Mutating a nanobody against a Mor domain protein

The starting design is a nanobody (VHH) of 113 residues that settles into no dependable position on its target, a Mor transcription activator domain-containing protein from Rhodanobacteraceae.

The target sequence, possibly one domain of the protein, is: MTDLHAAIDAGDLPPRLAALAELIGLPAMLRLVEARGGTRVYVPDVASADHWLARLIGLPAMEQLVAEHSRDYIELDRAAAALRAARDRKIVADNAAGTSTATLALENGLTQRQVFNILARTGGPVADQRDLFQQSR

The starting binder is: DVQLVESGGGLVQPGGSLRLSCAASESISRIKILAWYRQGPGEQRELVAVISGSGSANYADSVKGRFTISRDNAKNMVYLLMSNLRPEDTAVYYCNRLNKEPWGQGTQVTVSS

Predicted structure:
Amino acid sequence: MTDLHAAIDAGDLPPRLAALAELIGLPAMLRLVEARGGTRVYVPDVASADHWLARLIGLPAMEQLVAEHSRDYIELDRAAAALRAARDRKIVADNAAGTSTATLALENGLTQRQVFNILARTGGPVADQRDLFQQSR
Amino acid sequence: DVQLVESGGGLVQPGGSLRLSCAASESISRIKILAWYRQGPGEQRELVAVISGSGSANYADSVKGRFTISRDNAKNMVYLLMSNLRPEDTAVYYCNRLNKEPWGQGTQVTVSS
Repeated sequence: MTDLHAAIDAGDLPPRLAALAELIGLPAMLRLVEARGGTRVYVPDVASADHWLARLIGLPAMEQLVAEHSRDYIELDRAAAALRAARDRKIVADNAAGTSTATLALENGLTQRQVFNILARTGGPVADQRDLFQQSR
Repeated sequence: DVQLVESGGGLVQPGGSLRLSCAASESISRIKILAWYRQGPGEQRELVAVISGSGSANYADSVKGRFTISRDNAKNMVYLLMSNLRPEDTAVYYCNRLNKEPWGQGTQVTVSS
């Protein structure tokens, strides 16, 4: 995995995931969402080190889940918007440091137009022409 | 158990604003997450906003940019400032510790012309 998870801003999380991150920590929440995002997860009545949850997020985090959600389902939203926001911030930073839009498109699995659109949102209604002139060579 | 009592609902026109209040029976300073939920007619209760002990807030997409959750630990209060209200915001609003029994009675918000 890339540094993308380290760039996630908790403010971009949907409220259920933000609450989960407060309960079990951001790294544990991201591991759970990576494994089961977009689904429901059953939380048993007793935390156990042998349970798949404990193996995935650690026993202390599973204990927190049991304390709050025993014998209940938790719905795991995907963190797609937060991940896209982190990706977009990294693209902006890399371009400012000199990486071309073509290279950024390849690195991120995007078209060059998508990269231009991401950069334009940062530069406002009048696109920053410096990138175009700097990259025309 | 902490009792949470909602107030501040009412009838408001589209585009209007309301501030909901949630009074806690005990100190909320140790509570990691406080939340507002709402339940429209014939709908399931949905999570609208959460606020952490540090004051970080997160919102459902349907209300982002229009609603603001805040907490005042000194007064044991949670607030929901609702702006640019729409008819689809009509619901009973509940304050809670993240889907924990018991639920309060809620406060009715009706957005109608």

Residues are numbered sequentially along each chain, not by an antibody scheme. Each candidate carries mutations in the binder and is compared with the parent, the best design so far. All structures and changes in binding are computed, and none is confirmed by measurement.

How does I33F, in CDR1, affect the predicted favourability of binding? It goes up greatly. With isoleucine the binder has no defined placement, whereas phenylalanine rests against target A19, E22, L23 and E68. The broad ring probably supplies an anchor, covering the alanine, the leucine and the carbon stems of the glutamates. This candidate becomes the parent.

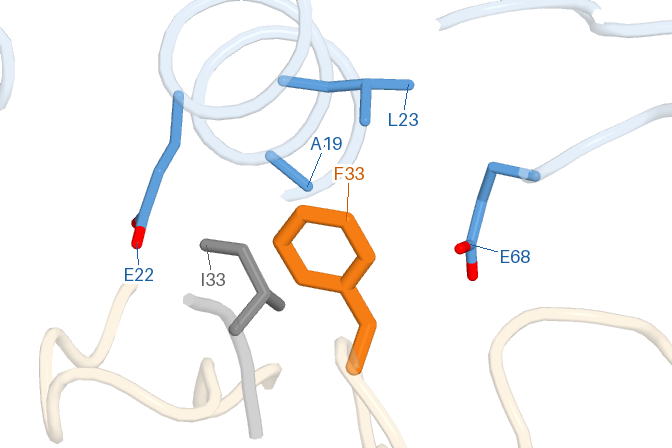
I33F beside target A19, E22, L23 and E68, with the old side chain gray, the new one orange and target residues blue. Throughout, dashed lines are the polar contacts of just the one model drawn; the text goes by what most predictions agree on, which may be fewer bonds.

Do F33K in CDR1 and S56Y in CDR2 help or hurt predicted binding? They hurt badly. The parent has F33 in its patch and S56 grazing target E22, but the candidate has no reliable pose. Lysine might seem suited to the nearby glutamates, yet it gives up the ring's flat nonpolar face. The bulky tyrosine could also be responsible. Neither is kept.

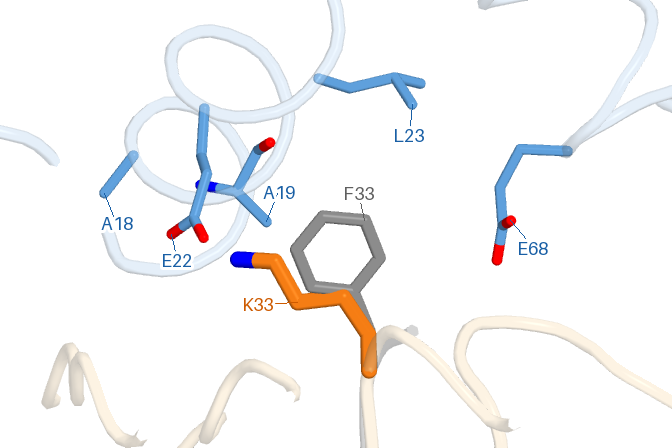
F33K on the parent's pose, with target A18, A19, E22, L23 and E68.

What is the impact of Y59I, in CDR2, on predicted binding strength? It decreases sharply. Y59 only brushes target P15, yet with isoleucine the model cannot place the binder with any certainty. So light a contact does not explain the loss. Tyrosine stays.

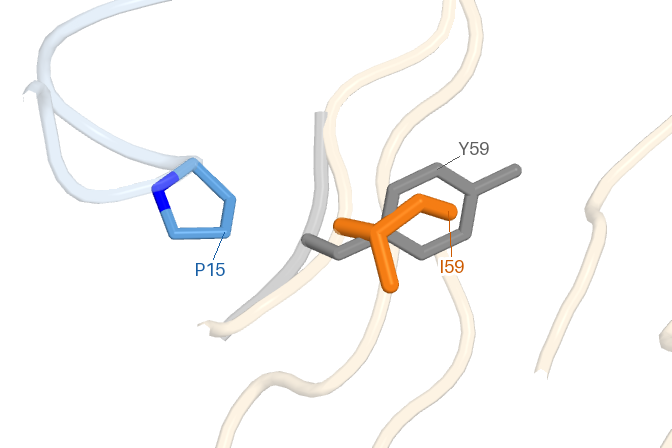
Y59I beside target P15.

With S56N in CDR2 and L98Y in CDR3, does binding become more or less favourable in the model? More favourable. S56 merely grazes target E22, while the longer N56 hydrogen-bonds to it. L98 skims target A19 and H69, while Y98 lies against both and against R16, as suits a larger, flatter side chain.

Elsewhere, binder N58 gains a hydrogen bond to the backbone of target L13, and binder N99 meets target H69 and bonds to the backbone of Y73. Binder K64 loses its bond to the backbone of target G11. The credit cannot be divided between the mutations, and both pass into the new parent.

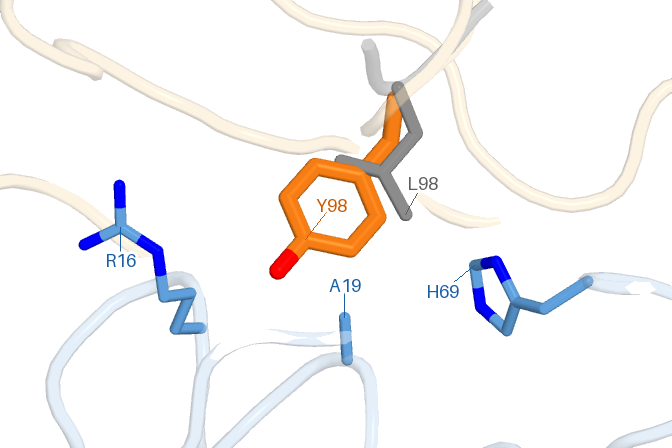
L98Y beside target R16, A19 and H69.

Is K100M, in CDR3, expected to help or hurt? It hurts greatly. K100 donates a hydrogen bond to the backbone of target E68, and with methionine the binder has no settled placement. Methionine has similar reach but no amino group, which suggests that the charged, hydrogen-bonding tip matters. The parent keeps its lysine.

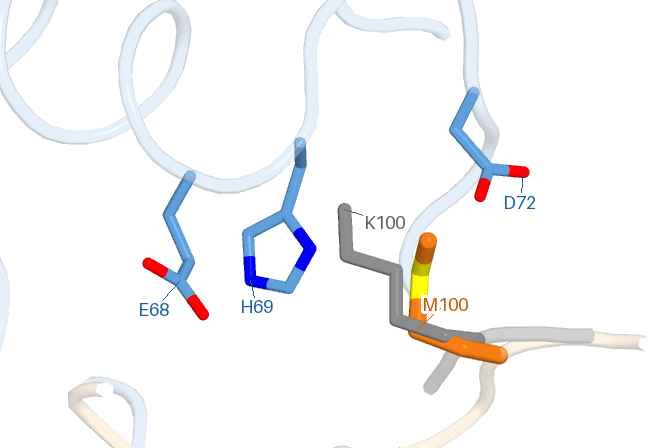
K100M on the parent's pose, with target E68, H69 and D72.

What do F33P in CDR1 and N58K in CDR2 do to computed binding strength? It falls steeply. In the parent, F33 covers its patch, while N58 bonds to the backbone of target A10 and L13 and rests on A18. The candidate yields no trustworthy pose. Proline removes the aromatic face and constrains the backbone, and lysine may be too long for the asparagine's site. Either could suffice, and both are dropped.

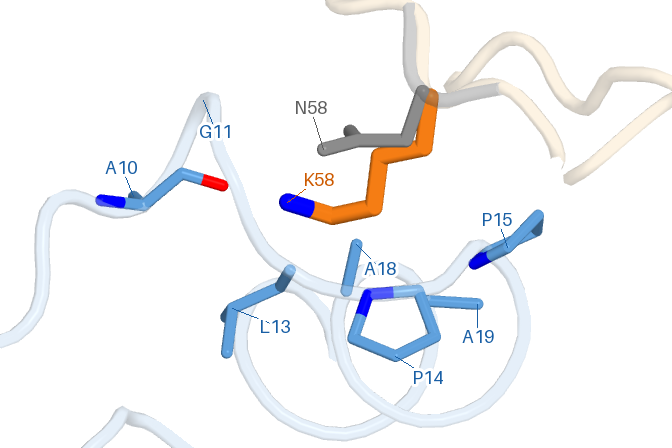
N58K on the parent's pose, with target A10, G11, L13, P14, P15, A18 and A19.

How is the modelled favourability of binding affected by N56D in CDR2 and Y98Q in CDR3? It drops a long way, and the pose becomes uncertain. Aspartate would replace the hydrogen-bond donor facing target E22 with a like charge. Glutamine would remove the ring lying on target R16, A19 and H69. Both are plausible causes, and the parent stands.

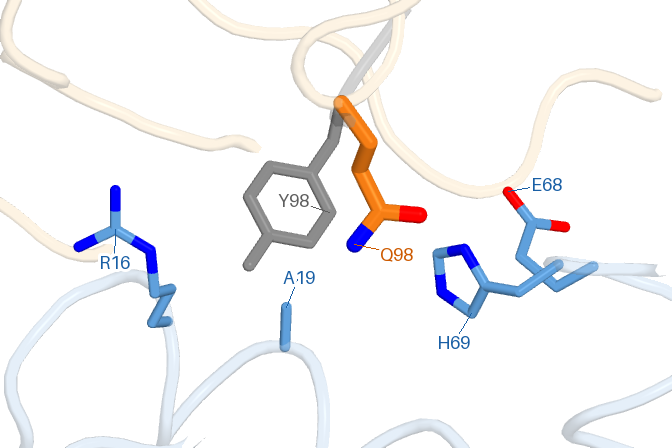
Y98Q on the parent's pose, with target R16, A19, E68 and H69.

Do S54A and N56Q, both in CDR2, help or hurt in the prediction? They hurt. S54 and N56 each hydrogen-bond to target E22, whereas A54 only grazes it and Q56 makes glancing contact with it and with target A10. Alanine has no hydroxyl, and glutamine's extra carbon probably carries its amide out of position. The binder still docks, but neither mutation is retained.

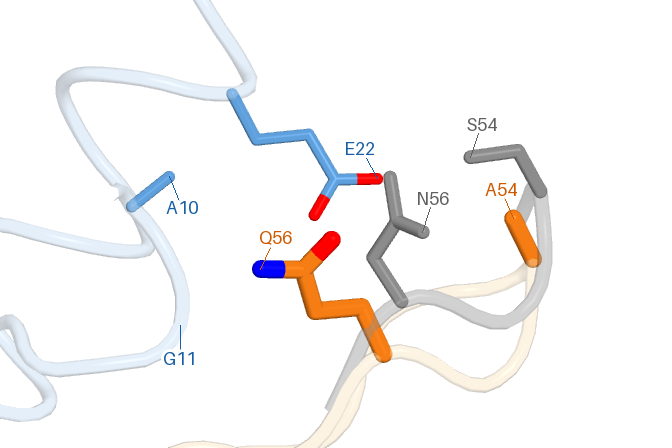
N56Q and S54A beside target A10, G11 and E22.

What effect does K100E, in CDR3, have on expected binding strength? It decreases greatly, leaving no dependable pose. Glutamate cannot donate the lysine's hydrogen bond to the backbone of target E68, and it brings negative charge near target E68 and D72. Since neutral methionine also fares badly, losing the amino group may be enough even without repulsion. K100 remains.

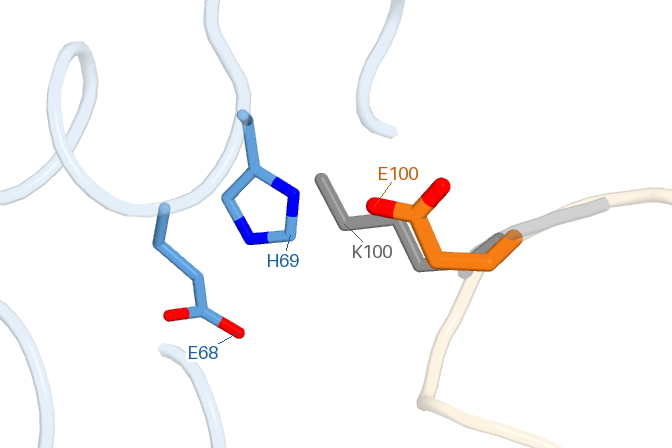
K100E on the parent's pose, with target E68 and H69.

Does predicted binding become more or less favourable with N58L and Y59H in CDR2? Far less favourable, with the binder's position unresolved. Leucine is close to asparagine in size, but its side chain cannot hydrogen-bond to the backbone of target A10 or L13. Histidine replaces a tyrosine that only skims target P15, and its share of the loss is unknown. The parent is unchanged.

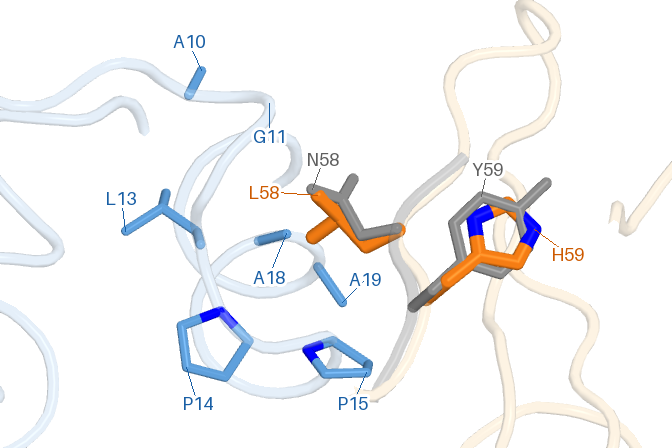
N58L and Y59H on the parent's pose, with target A10, G11, L13, P14, P15, A18 and A19.

Does Y59I help or hurt predicted binding now that the parent carries N56 and Y98? It hurts badly again. A faint contact with target P15 gives way to no reliable pose at all. The cause may lie in how isoleucine affects the binder's own structure, but the contacts do not show it. The mutation is discarded.

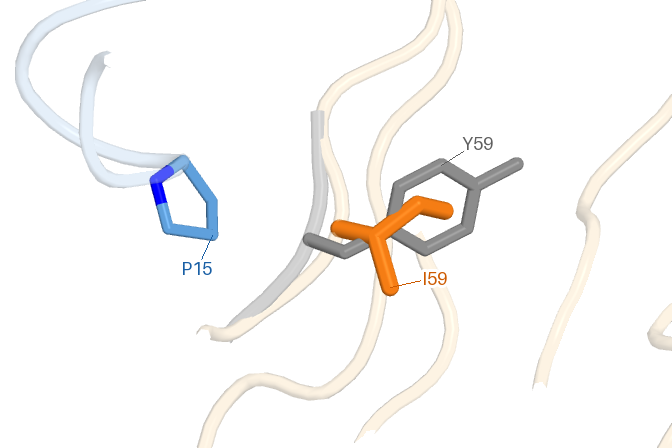
Y59I on the parent's pose, with target P15.

What is the impact of N58D in CDR2 and Y98W in CDR3 on modelled binding strength? It drops sharply, and no clear placement emerges. Aspartate keeps the shape of N58 but lacks the amide donor that suits the backbone of target A10 and L13. Tryptophan stays aromatic but may be too large for the tyrosine's place on target R16, A19 and H69. Their effects cannot be separated, and neither carries forward.

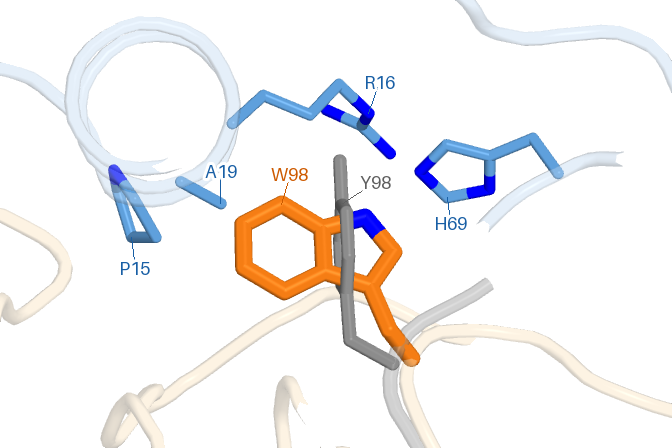
Y98W on the parent's pose, with target P15, R16, A19 and H69.

How do N56H in CDR2 and Y98A in CDR3 affect the computed favourability of binding? It goes down greatly, and the model no longer settles on a pose. Histidine may not reproduce the geometry of the asparagine's bond to target E22. Alanine would uncover much of the surface that tyrosine buries on target R16, A19 and H69. Both are set aside.

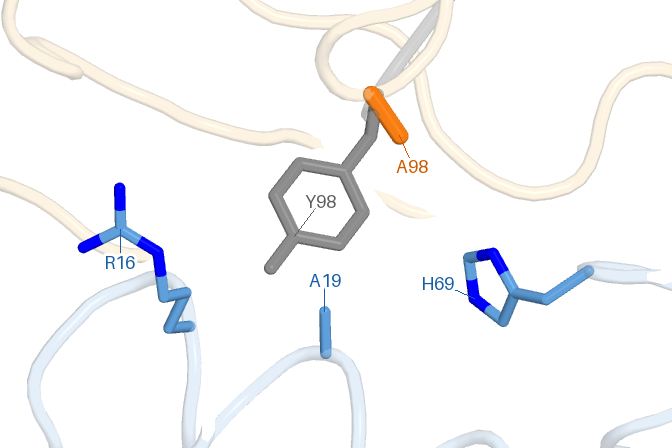
Y98A on the parent's pose, with target R16, A19 and H69.

Is N99D, in CDR3, predicted to help or hurt? It hurts. N99 rests on target H69 and bonds to the backbone of Y73. D99 trades these for a salt bridge with target R16 and sits near the like charge of target E75. Binder Y98 gains a bond to the backbone of target R16 and binder K100 a salt bridge with target D72, while binder N58 loses its bond to target L13. The new charge pairs apparently do not repay the lost contacts and the repulsion, so N99 stays.

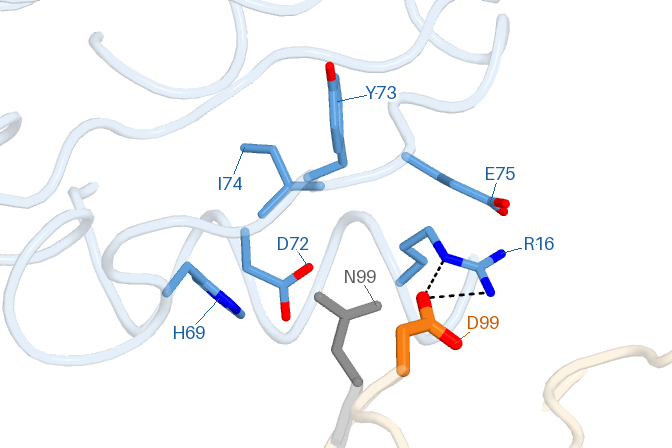
N99D beside target R16, H69, D72, Y73, I74 and E75.

What does N99F, at the same CDR3 position, do to predicted binding strength? It decreases greatly, with no convincing pose. Phenylalanine is much bulkier, and its side chain cannot hydrogen-bond to the backbone of target Y73. Together with the aspartate result, this suggests a site suited to a small, neutral, polar residue. The parent stands.

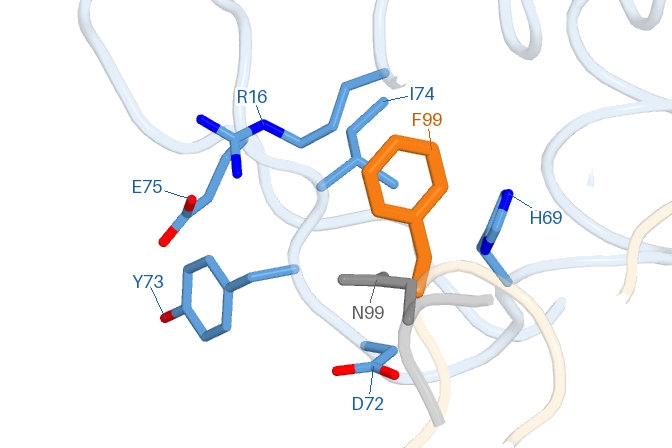
N99F on the parent's pose, with target R16, H69, D72, Y73, I74 and E75.

How is the expected favourability of binding affected by N58V and Y59M in CDR2? It falls steeply, and the placement becomes unreliable. Valine removes the amide that faces the backbone of target A10 and L13, while methionine replaces the ring brushing target P15. Every N58 replacement so far comes with a second mutation, so the case for asparagine is only suggestive. Neither mutation is kept.

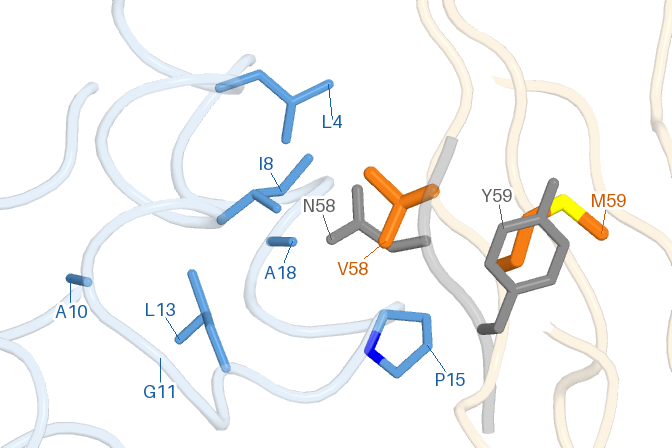
N58V and Y59M on the parent's pose, with target L4, I8, A10, G11, L13, P15 and A18.

Do G53S and Y59N, both in CDR2, help or hurt modelled binding? They help. Neither glycine nor serine at 53 makes a lasting contact with the target. Y59 grazes target P15, and N59 lightly touches both L13 and P15. These contacts do not account for the gain, which might come from a change in the loop's shape and cannot be assigned to either mutation. Both are kept.

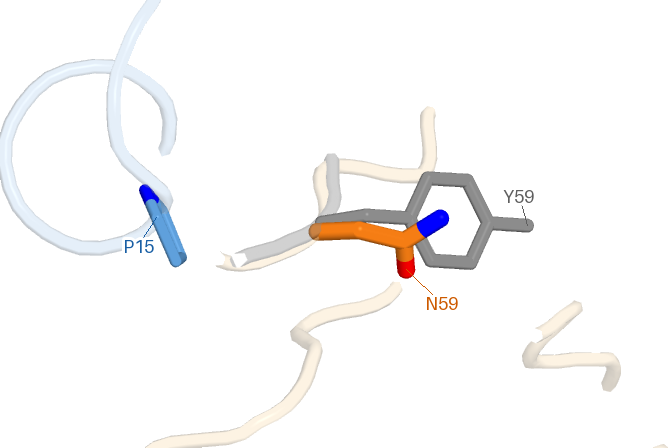
Y59N beside target P15.

That candidate is the best overall, carrying I33F, G53S, S56N, Y59N and L98Y. It is predicted to bind far better than the start, although confidence in its interface is only moderate.

Its sequence is: DVQLVESGGGLVQPGGSLRLSCAASESISRIKFLAWYRQGPGEQRELVAVISSSGNANNADSVKGRFTISRDNAKNMVYLLMSNLRPEDTAVYYCNRYNKEPWGQGTQVTVSS

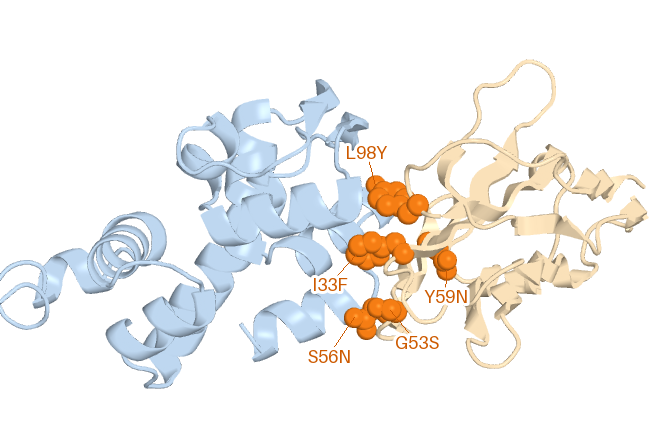
The final complex, with the target pale blue, the binder pale orange and side chains that differ from the start as orange spheres.

The predictions favour a binder that covers the target's helical surface from P15 to L23 and at E68 and H69, reaching the strand at Y73. The clearest gain comes from phenylalanine at binder position 33, against target A19, E22, L23 and E68. Tyrosine at 98 adds a second ring, on target R16, A19 and H69. Around them, binder K32 rests on target L23, framework residues L47 and V50 on target P15, and binder N58 on target P15 and A18.

The polar positions appear to need well-placed donors. Binder S52, S54 and N56 all hydrogen-bond to target E22. The target's backbone is best served by a neutral amide at binder 99, facing Y73, and a lysine at 100, facing E68.

The predictions argue against methionine or glutamate at 100, aspartate or phenylalanine at 99, and isoleucine at 59, where asparagine does well alongside S53. On the weaker evidence of paired mutations, they also discourage replacing F33, N58 or Y98, or disturbing the donors around target E22.